Client: What is the target, and where does the binder sit?

Consultant: It is a GIY-YIG nuclease family protein from Alphaproteobacteria, or possibly one domain of it. The site is mostly loops, with a proline-rich nonpolar patch beside polar and acidic residues.

Client: The target sequence is: MIVFTENYTELPAVPGAYILIVDLAEKTVLTIRKFQGTVLEPGRYAYFGSARGPGGIKARCRRHLRKDKKLHWHIDHLTTRASSLGVAAYPGGNECQLASSLLADTTSEIPVPGFGSSDCKTCKSHLFRISAKTDIENIVRINDDITPKAG

My starting nanobody is: QVQLVETGGGLVQAGGSLRLSCVASGGTFIILFTGWFRQAPGKERDFVAGIGNRRPKTYYQDSVKGRFTISRDNAKNTVYLQMNSLKPEDTAVYYCKAVFRPKGGPGVFYTVWGRGTLVTVSS

Co-folded model of the target and the binder:
């Protein structure tokens, strides 16, 4: 299921969810009005997003993987500064369910409450700071009681 | 090895209903996403509706919301598209698409299309 890739051509062109893994080598100050003055420490970040438009996950994440872009979305402030950036695709998935699995994990932190979650009623944030050792693939797989692997 | 077979297409009067079926077969696999796309003559293939495999999220093109319902029967490896209140502009060849991975395999995604089934909606 989870394929961490820097190559958008490997991503499926269907609707679903995705996880961006963003490594920040330096302190990053958010200049977004809503989060003005917030400082992100160096470290590894996980961002949970969805893709519903034309080209699905592939098209959306193609843009996320570009460094040379105008800052339009909040996540662009991280992806343009990333020292390392990867994508895990969840075809047909639910980004809020995936994020909720990580909320239950005691090794993750929410550096910016409300980041990327304005349309979600259940998640405090869709951006998490995680340990470099965090096995996010295993965490999200454990919390699904209707996994197709049973079949 | 994975194959999709669509059934349920046909000719129907405007305002009528059809149910399309997409049956997956061929080996041991885990389907992650199944969706319906349609192609009218001279047009590109457009997304219609889709469904995921876990606590499934459903997706609909705006023009079909409220009229079409996608559902899944895991025991039969079948995804259904219930099409109600059909309009002449729904006339198209409907294709099933699946994203899958081999059971026990790496996290590499594969995609497959069905052969399509024709839906004609007469006025």
């Amino acid at each position: 299921m989870i394929v961490f890739t820097e190559n958008y051509t490997e991503l499926p062109a269907v609707p679903g969810a995705y996880i961006l893994i963003v490594d920040l080598a330096e302190k990053t100050v958010l200049t977004i009005r809503k989060f003005q003055g917030t400082v992100l420490e160096p470290g590894r970040y996980a961002y949970f997003g969805s893709a519903r438009g034309p080209g699905g996950i592939k098209a959306r994440c193609r843009r996320h993987l570009r460094k040379d872009k105008k800052l339009h979305w909040h996540i662009d402030h991280l992806t343009t500064r990333a020292s390392s950036l990867g994508v895990a695709a969840y075809p047909g998935g639910n980004e809020c369910q995936l994020a909720s699995s990580l909320l239950a994990d005691t090794t993750s932190e929410i550096p910016v409450p409300g980041f990327g979650s304005s349309d979600c009623k259940t998640c405090k944030s869709h951006l998490f700071r995680i340990s470099a050792k965090t096995d996010i693939e295993n965490i999200v797989r454990i919390n699904d009681d209707i996994t197709p692997k049973a079949g | 090895q994975v194959q999709l077979v669509e059934t349920g297409g046909g000719l129907v009067q405007a305002g009528g209903s059809l149910r399309l079926s997409c049956v997956a077969s061929g080996g041991t696999f885990i389907i992650l996403f199944t969706g319906w796309f349609r192609q009218a003559p001279g047009k590109e293939r457009d997304f219609v509706a889709g469904i995921g495999n876990r606590r499934p999220k459903t997706y609909y093109q705006d023009s079909v919301k409220g009229r079409f319902t996608i559902s899944r029967d895991n025991a039969k490896n079948t995804v259904y598209l219930q099409m109600n209140s059909l309009k002449p502009e729904d006339t198209a060849v409907y294709y099933c698409k699946a994203v899958f991975r081999p059971k026990g395999g790496p996290g590499v995604f594969y995609t497959v299309w069905g052969r399509g089934t024709l839906v004609t909606v007469s006025s």

How do they meet?

Consultant: Every structure and binding outcome here comes from computation, not from experiment. Binder L32, F33, F47, Y59, K97, V99 and F109 cover the patch around target P12, V14, P15 and P91. In CDR2, R54 and K57 form salt bridges with target D144 and E95. Each variant is compared with the template, the best nanobody so far.

Client: What does F109→V do in CDR3?

Consultant: The variant is predicted to bind much more weakly. Binder F109 rests against target P12, A89 and P91, and with valine no reliable pose emerges. The shorter side chain probably cannot span that surface as the ring does.

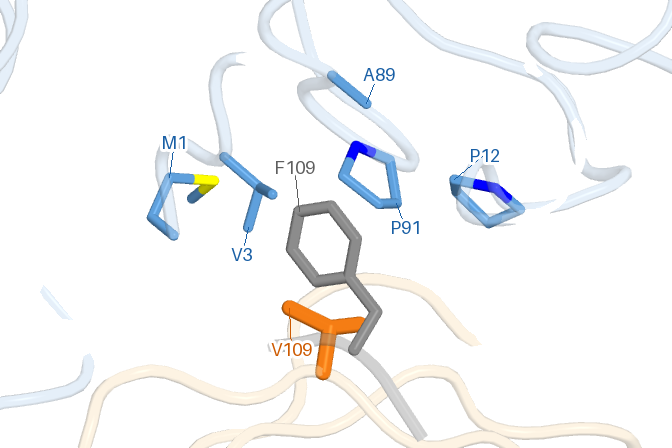
F109→V overlaid on the template's pose, with the old side chain gray, the new one orange, and target P12, A89 and P91 blue. These views use one predicted model apiece and draw its polar contacts as dashes; only those that persist from model to model count as bonds in the text.

Client: And G52→A, in CDR2?

Consultant: It is far less likely to bind, by the model. Binder G52 only grazes target G92, and the alanine variant has no dependable placement. That faint contact does not explain why an added methyl costs so much in this template.

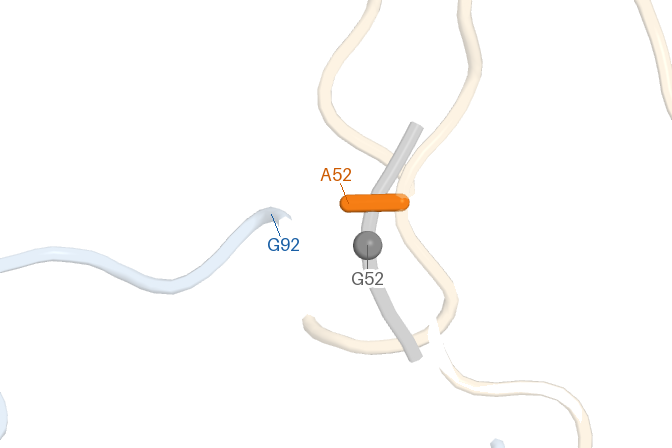
G52→A beside target G92.

Client: What about G52→S?

Consultant: Predicted binding is again much weaker. Serine adds a small polar side chain near target G92, but the complex is too uncertain to show whether size, polarity or backbone shape matters.

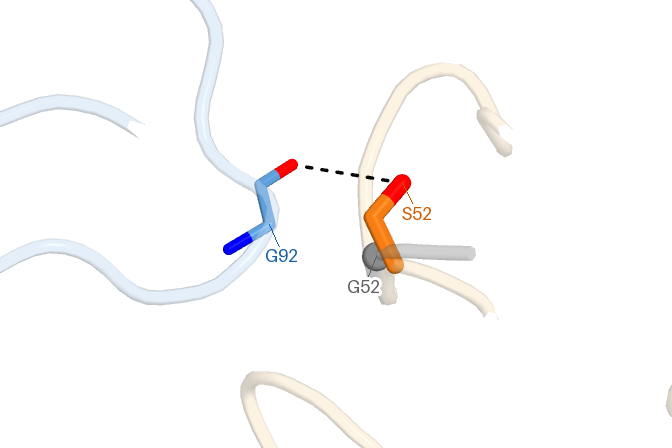
G52→S beside target G92.

Client: Suppose all three CDRs change, with L32→P/K57→Y/V99→L/F109→V.

Consultant: That underperforms badly in silico, with no settled pose. In the template, L32 touches target P91, V99 lies against target P12, V14 and P91, and K57 pairs with target E95. Tyrosine cannot keep that salt bridge, and proline may bend CDR1. F109→V is already damaging alone, so the other edits cannot be judged.

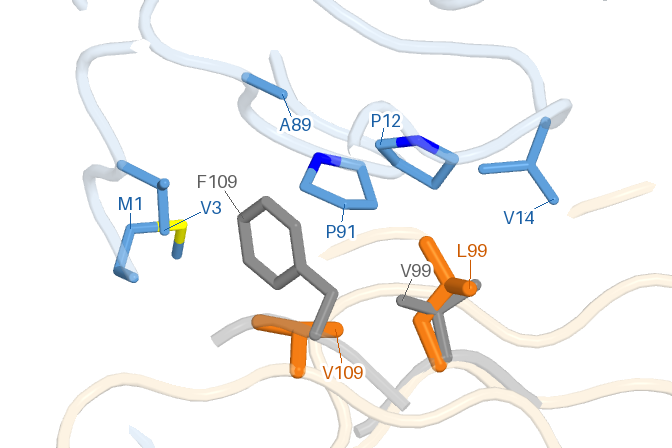
F109→V and V99→L on the template's pose, near target P12, V14, A89 and P91.

Client: How does F109→E fare?

Consultant: It is predicted to diminish binding sharply, and the nanobody's position becomes uncertain. Glutamate would bring a charge to nonpolar target P12, A89 and P91. Taken with valine, this suggests the spot favors a broad hydrophobic side chain.

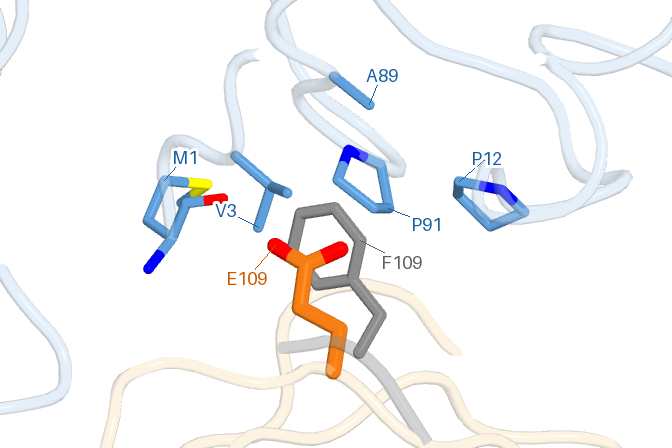
F109→E on the template's pose, facing target P12, A89 and P91.

Client: Back in CDR2, what about R54→M?

Consultant: This variant is less likely to bind, by the model, though the drop is smaller than the earlier ones. Binder R54 leans on target D144 and pairs with its charge. Methionine is long but neutral, so the missing salt bridge is a plausible cause, with no trustworthy pose to confirm it.

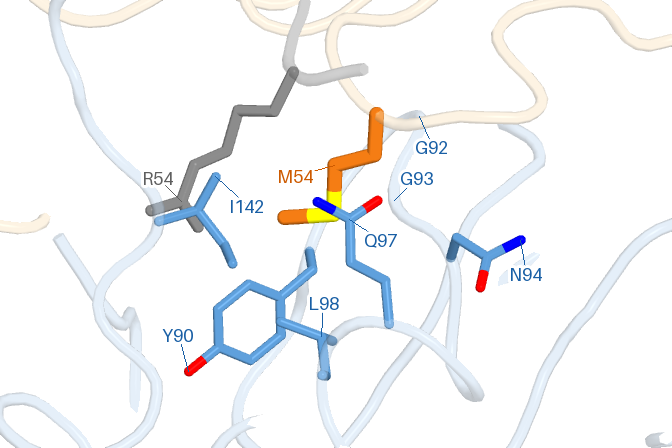
R54→M with target residues including Y90, N94, Q97 and I142.

Client: What happens with F33→D/N53→G/V99→F/V108→G?

Consultant: Predicted binding is far weaker, and no clear pose forms. Binder F33, in CDR1, covers target V14, P15 and P91, a poor setting for aspartate, while a ring replacing binder V99 might crowd the same patch. Binder N53 only brushes target I146, and binder V108 has no lasting contact. No single edit can be blamed.

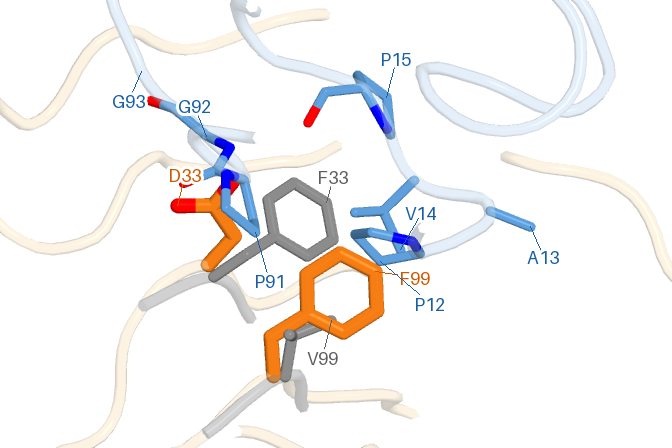
F33→D and V99→F on the template's pose, around target P12, V14, P15 and P91.

Client: And F33→A/P56→G/Y59→P/K103→S?

Consultant: It underperforms heavily in silico and cannot be placed reliably. Binder Y59 lies on target P15 and G92 and hydrogen-bonds to the backbone of target G93. Losing both its ring and that of binder F33 probably uncovers target P15. Binder P56 and K103 make no steady contact, though editing them could alter loop shape.

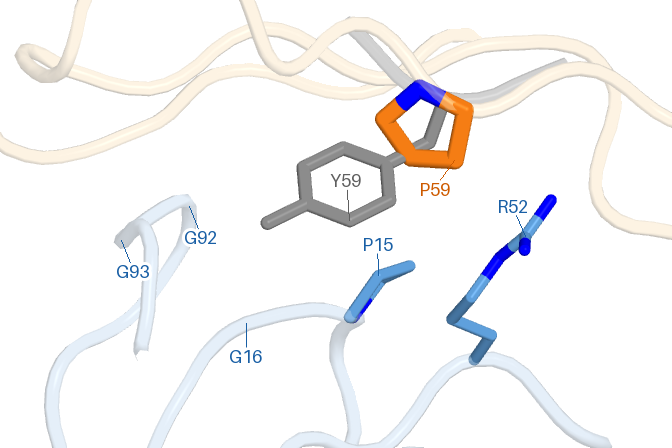
Y59→P on the template's pose, near target P15, G92 and G93.

Client: What does Y59→F do alone?

Consultant: It is predicted to bind much more tightly, and becomes the template. Removing the hydroxyl gives up the hydrogen bond to target G93, but the pose shifts, and the ring meets target G16 as well as P15 and G92. Perhaps the hydroxyl holds the ring away from a better nonpolar fit. A hydrogen bond does not always repay the cost of taking a polar group out of water.

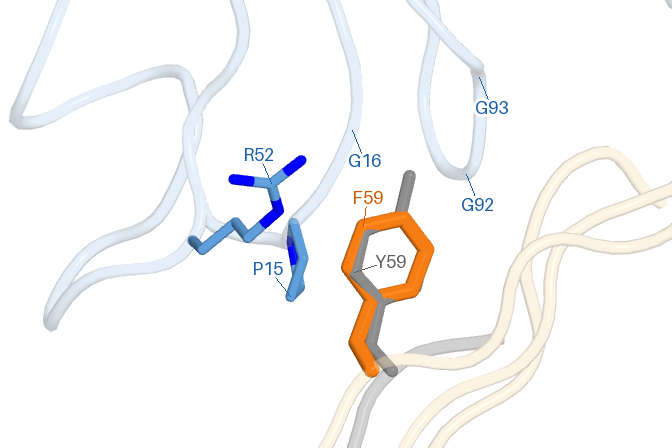
Y59→F among target P15, G16, R52, G92 and G93.

Client: On that template, what about G52→A/K57→R/R101→I/K103→P?

Consultant: The set is predicted to boost binding, and all four edits carry forward. Binder K57 touches target N94 and pairs with E95, but sits near the like charge of target R52. Arginine, with more hydrogen-bond donors, bonds to target Q97 and the G92 backbone, lies along G93 and N94, and pairs with D145 instead.

Binder A52 now nestles against target G92. Binder I101 meets target P148, where R101 only skims target M1 and I146, and binder position 103 still has no steady contact. Elsewhere, binder L32 leaves target P91, while binder R54 gains target I146 and the T147 backbone, at the price of nearing positive K149.

No edit can take sole credit. Since G52→A is harmful alone in the starting design, its effect seems to depend on the surrounding residues or the pose.

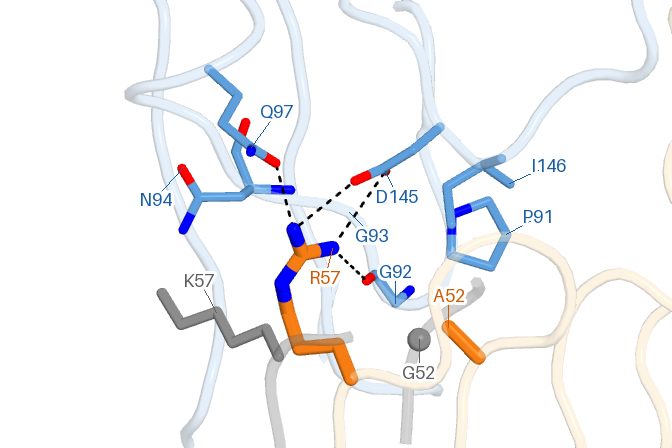
K57→R and G52→A with target G92, G93, N94, Q97 and D145.

Client: How about R57→H/F59→K/G107→P/F109→V?

Consultant: By the model, it is much less likely to bind, and no convincing pose appears. Histidine probably cannot reach all of binder R57's polar partners, and the rings covering target P15 and P12 both disappear. Binder G107 hardly touches target V3, though proline could stiffen CDR3.

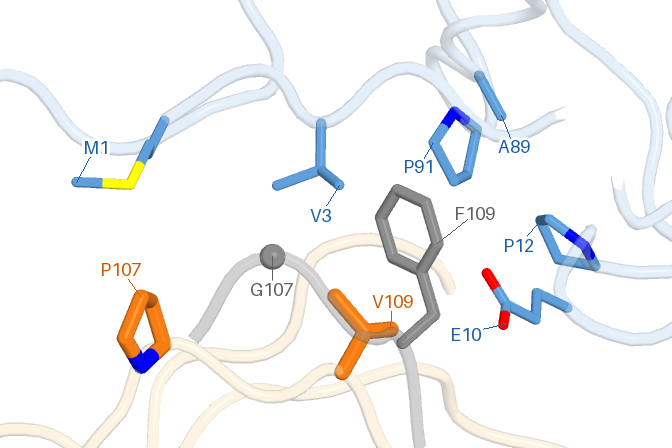
F109→V and G107→P on the template's pose, near target V3, P12, A89 and P91.

Client: And L32→F/F33→G/R57→Y/F109→W?

Consultant: This variant is predicted to bind far more weakly, with its placement unresolved. Binder L32, now against target I146, and binder F109 both grow. Glycine strips binder F33's ring from target V14, P15, P91 and G92, and tyrosine cannot form binder R57's salt bridge. Those losses could suffice, so tryptophan's own effect remains unknown.

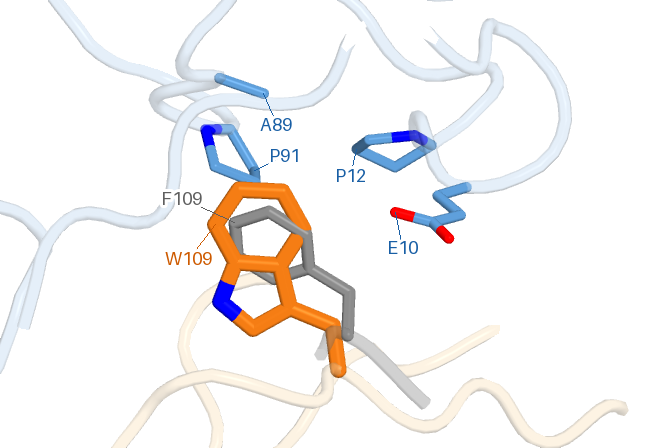
F109→W on the template's pose, beside target E10, P12, A89 and P91.

Client: What does K97→L do, at the base of CDR3?

Consultant: Predicted binding is essentially unchanged, so the template keeps K97. The lysine rests on target V14, which leucine barely reaches, and binder R57 also loses touch with target G93. Those contacts appear to matter little.

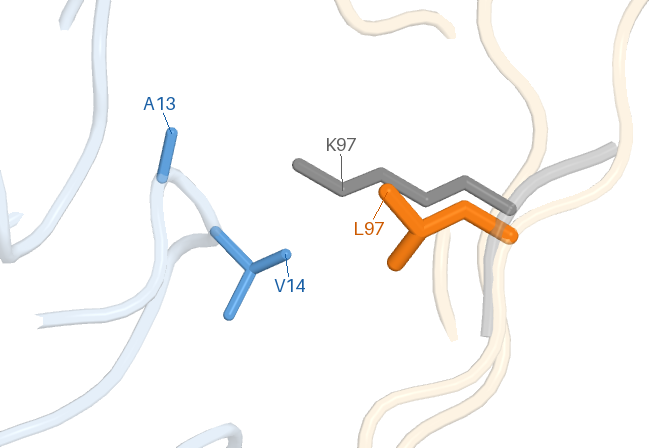
K97→L next to target A13 and V14.

Client: What comes of F33→V/A52→M/R54→F/R57→T?

Consultant: It underperforms by a wide margin in silico, leaving no credible pose. Phenylalanine cannot reproduce binder R54's hydrogen bonds to the target backbone at D144 and T147, and threonine lacks binder R57's reach and charge. Valine shrinks the cover over target V14 and P15, and methionine may crowd target G92. Any of these could contribute.

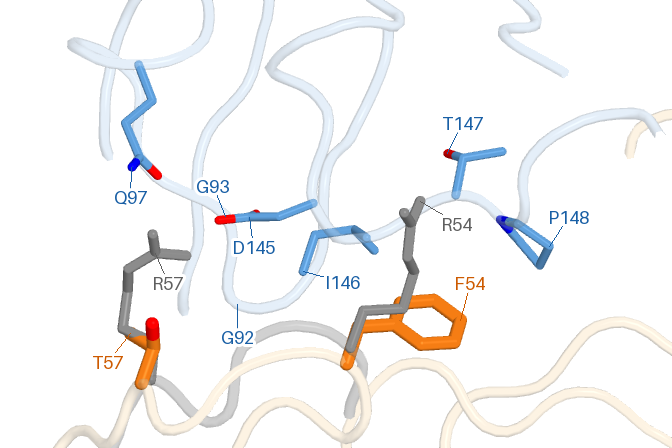
R54→F and R57→T on the template's pose, with target G92, Q97, D145, I146 and T147.

Client: And I30→K/F33→G/R57→Y/F59→K?

Consultant: Together they are predicted to diminish binding greatly, and the pose is again uncertain. Binder I30, in CDR1, touches target P148, and binder F59 lies against target P15, G16, R52 and G92. The lysines would put charge on largely nonpolar surfaces, one beside positive target R52. That may compound the loss of binder F33 and R57.

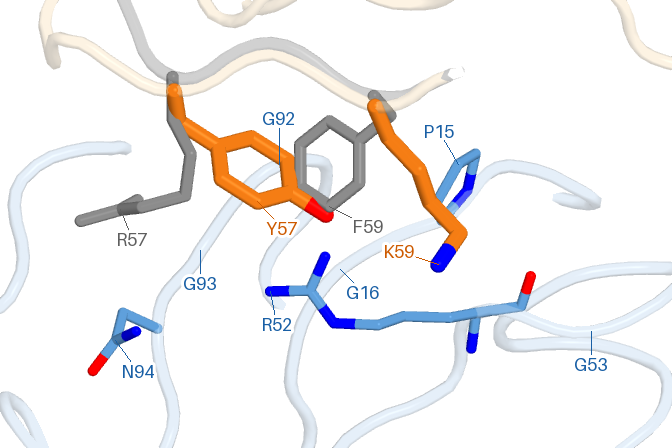
R57→Y and F59→K on the template's pose, near target P15, R52, G92 and N94.

Client: Which design is best overall?

Consultant: The one carrying G52→A/K57→R/Y59→F/R101→I/K103→P. Its predicted binding is much stronger than the starting nanobody's, with moderate confidence in the modelled interface.

Its sequence is: QVQLVETGGGLVQAGGSLRLSCVASGGTFIILFTGWFRQAPGKERDFVAGIANRRPRTFYQDSVKGRFTISRDNAKNTVYLQMNSLKPEDTAVYYCKAVFIPPGGPGVFYTVWGRGTLVTVSS

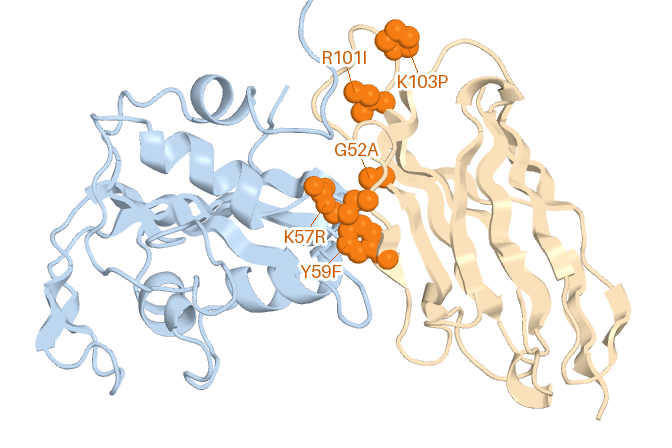
The whole final complex, with the target pale blue, the binder pale orange, and side chains that differ from the start as orange spheres.

Client: So what does this target want from a binder?

Consultant: The predictions favor phenylalanines at binder positions 33, 59 and 109, spread over target P12, V14, P15, P91 and G92 and supported by binder F47 and V99. Single edits back this at 59 and 109, whereas the case for 33 rests on contacts and combined edits.

Alongside, they favor arginines at binder 54, 55 and 57 for salt bridges and hydrogen bonds around target Q97 and D144 to T147. Nonpolar binder I30, L32 and I101 meet target I146 and P148, though their separate worth is untested. Binder 97 accepts lysine or leucine.

They argue against shrinking or charging the three rings, keeping the hydroxyl at binder 59, or removing the positive charge at binder 54. Binder 52 calls for a small residue and some caution, since even alanine is tolerated only in the company of other edits.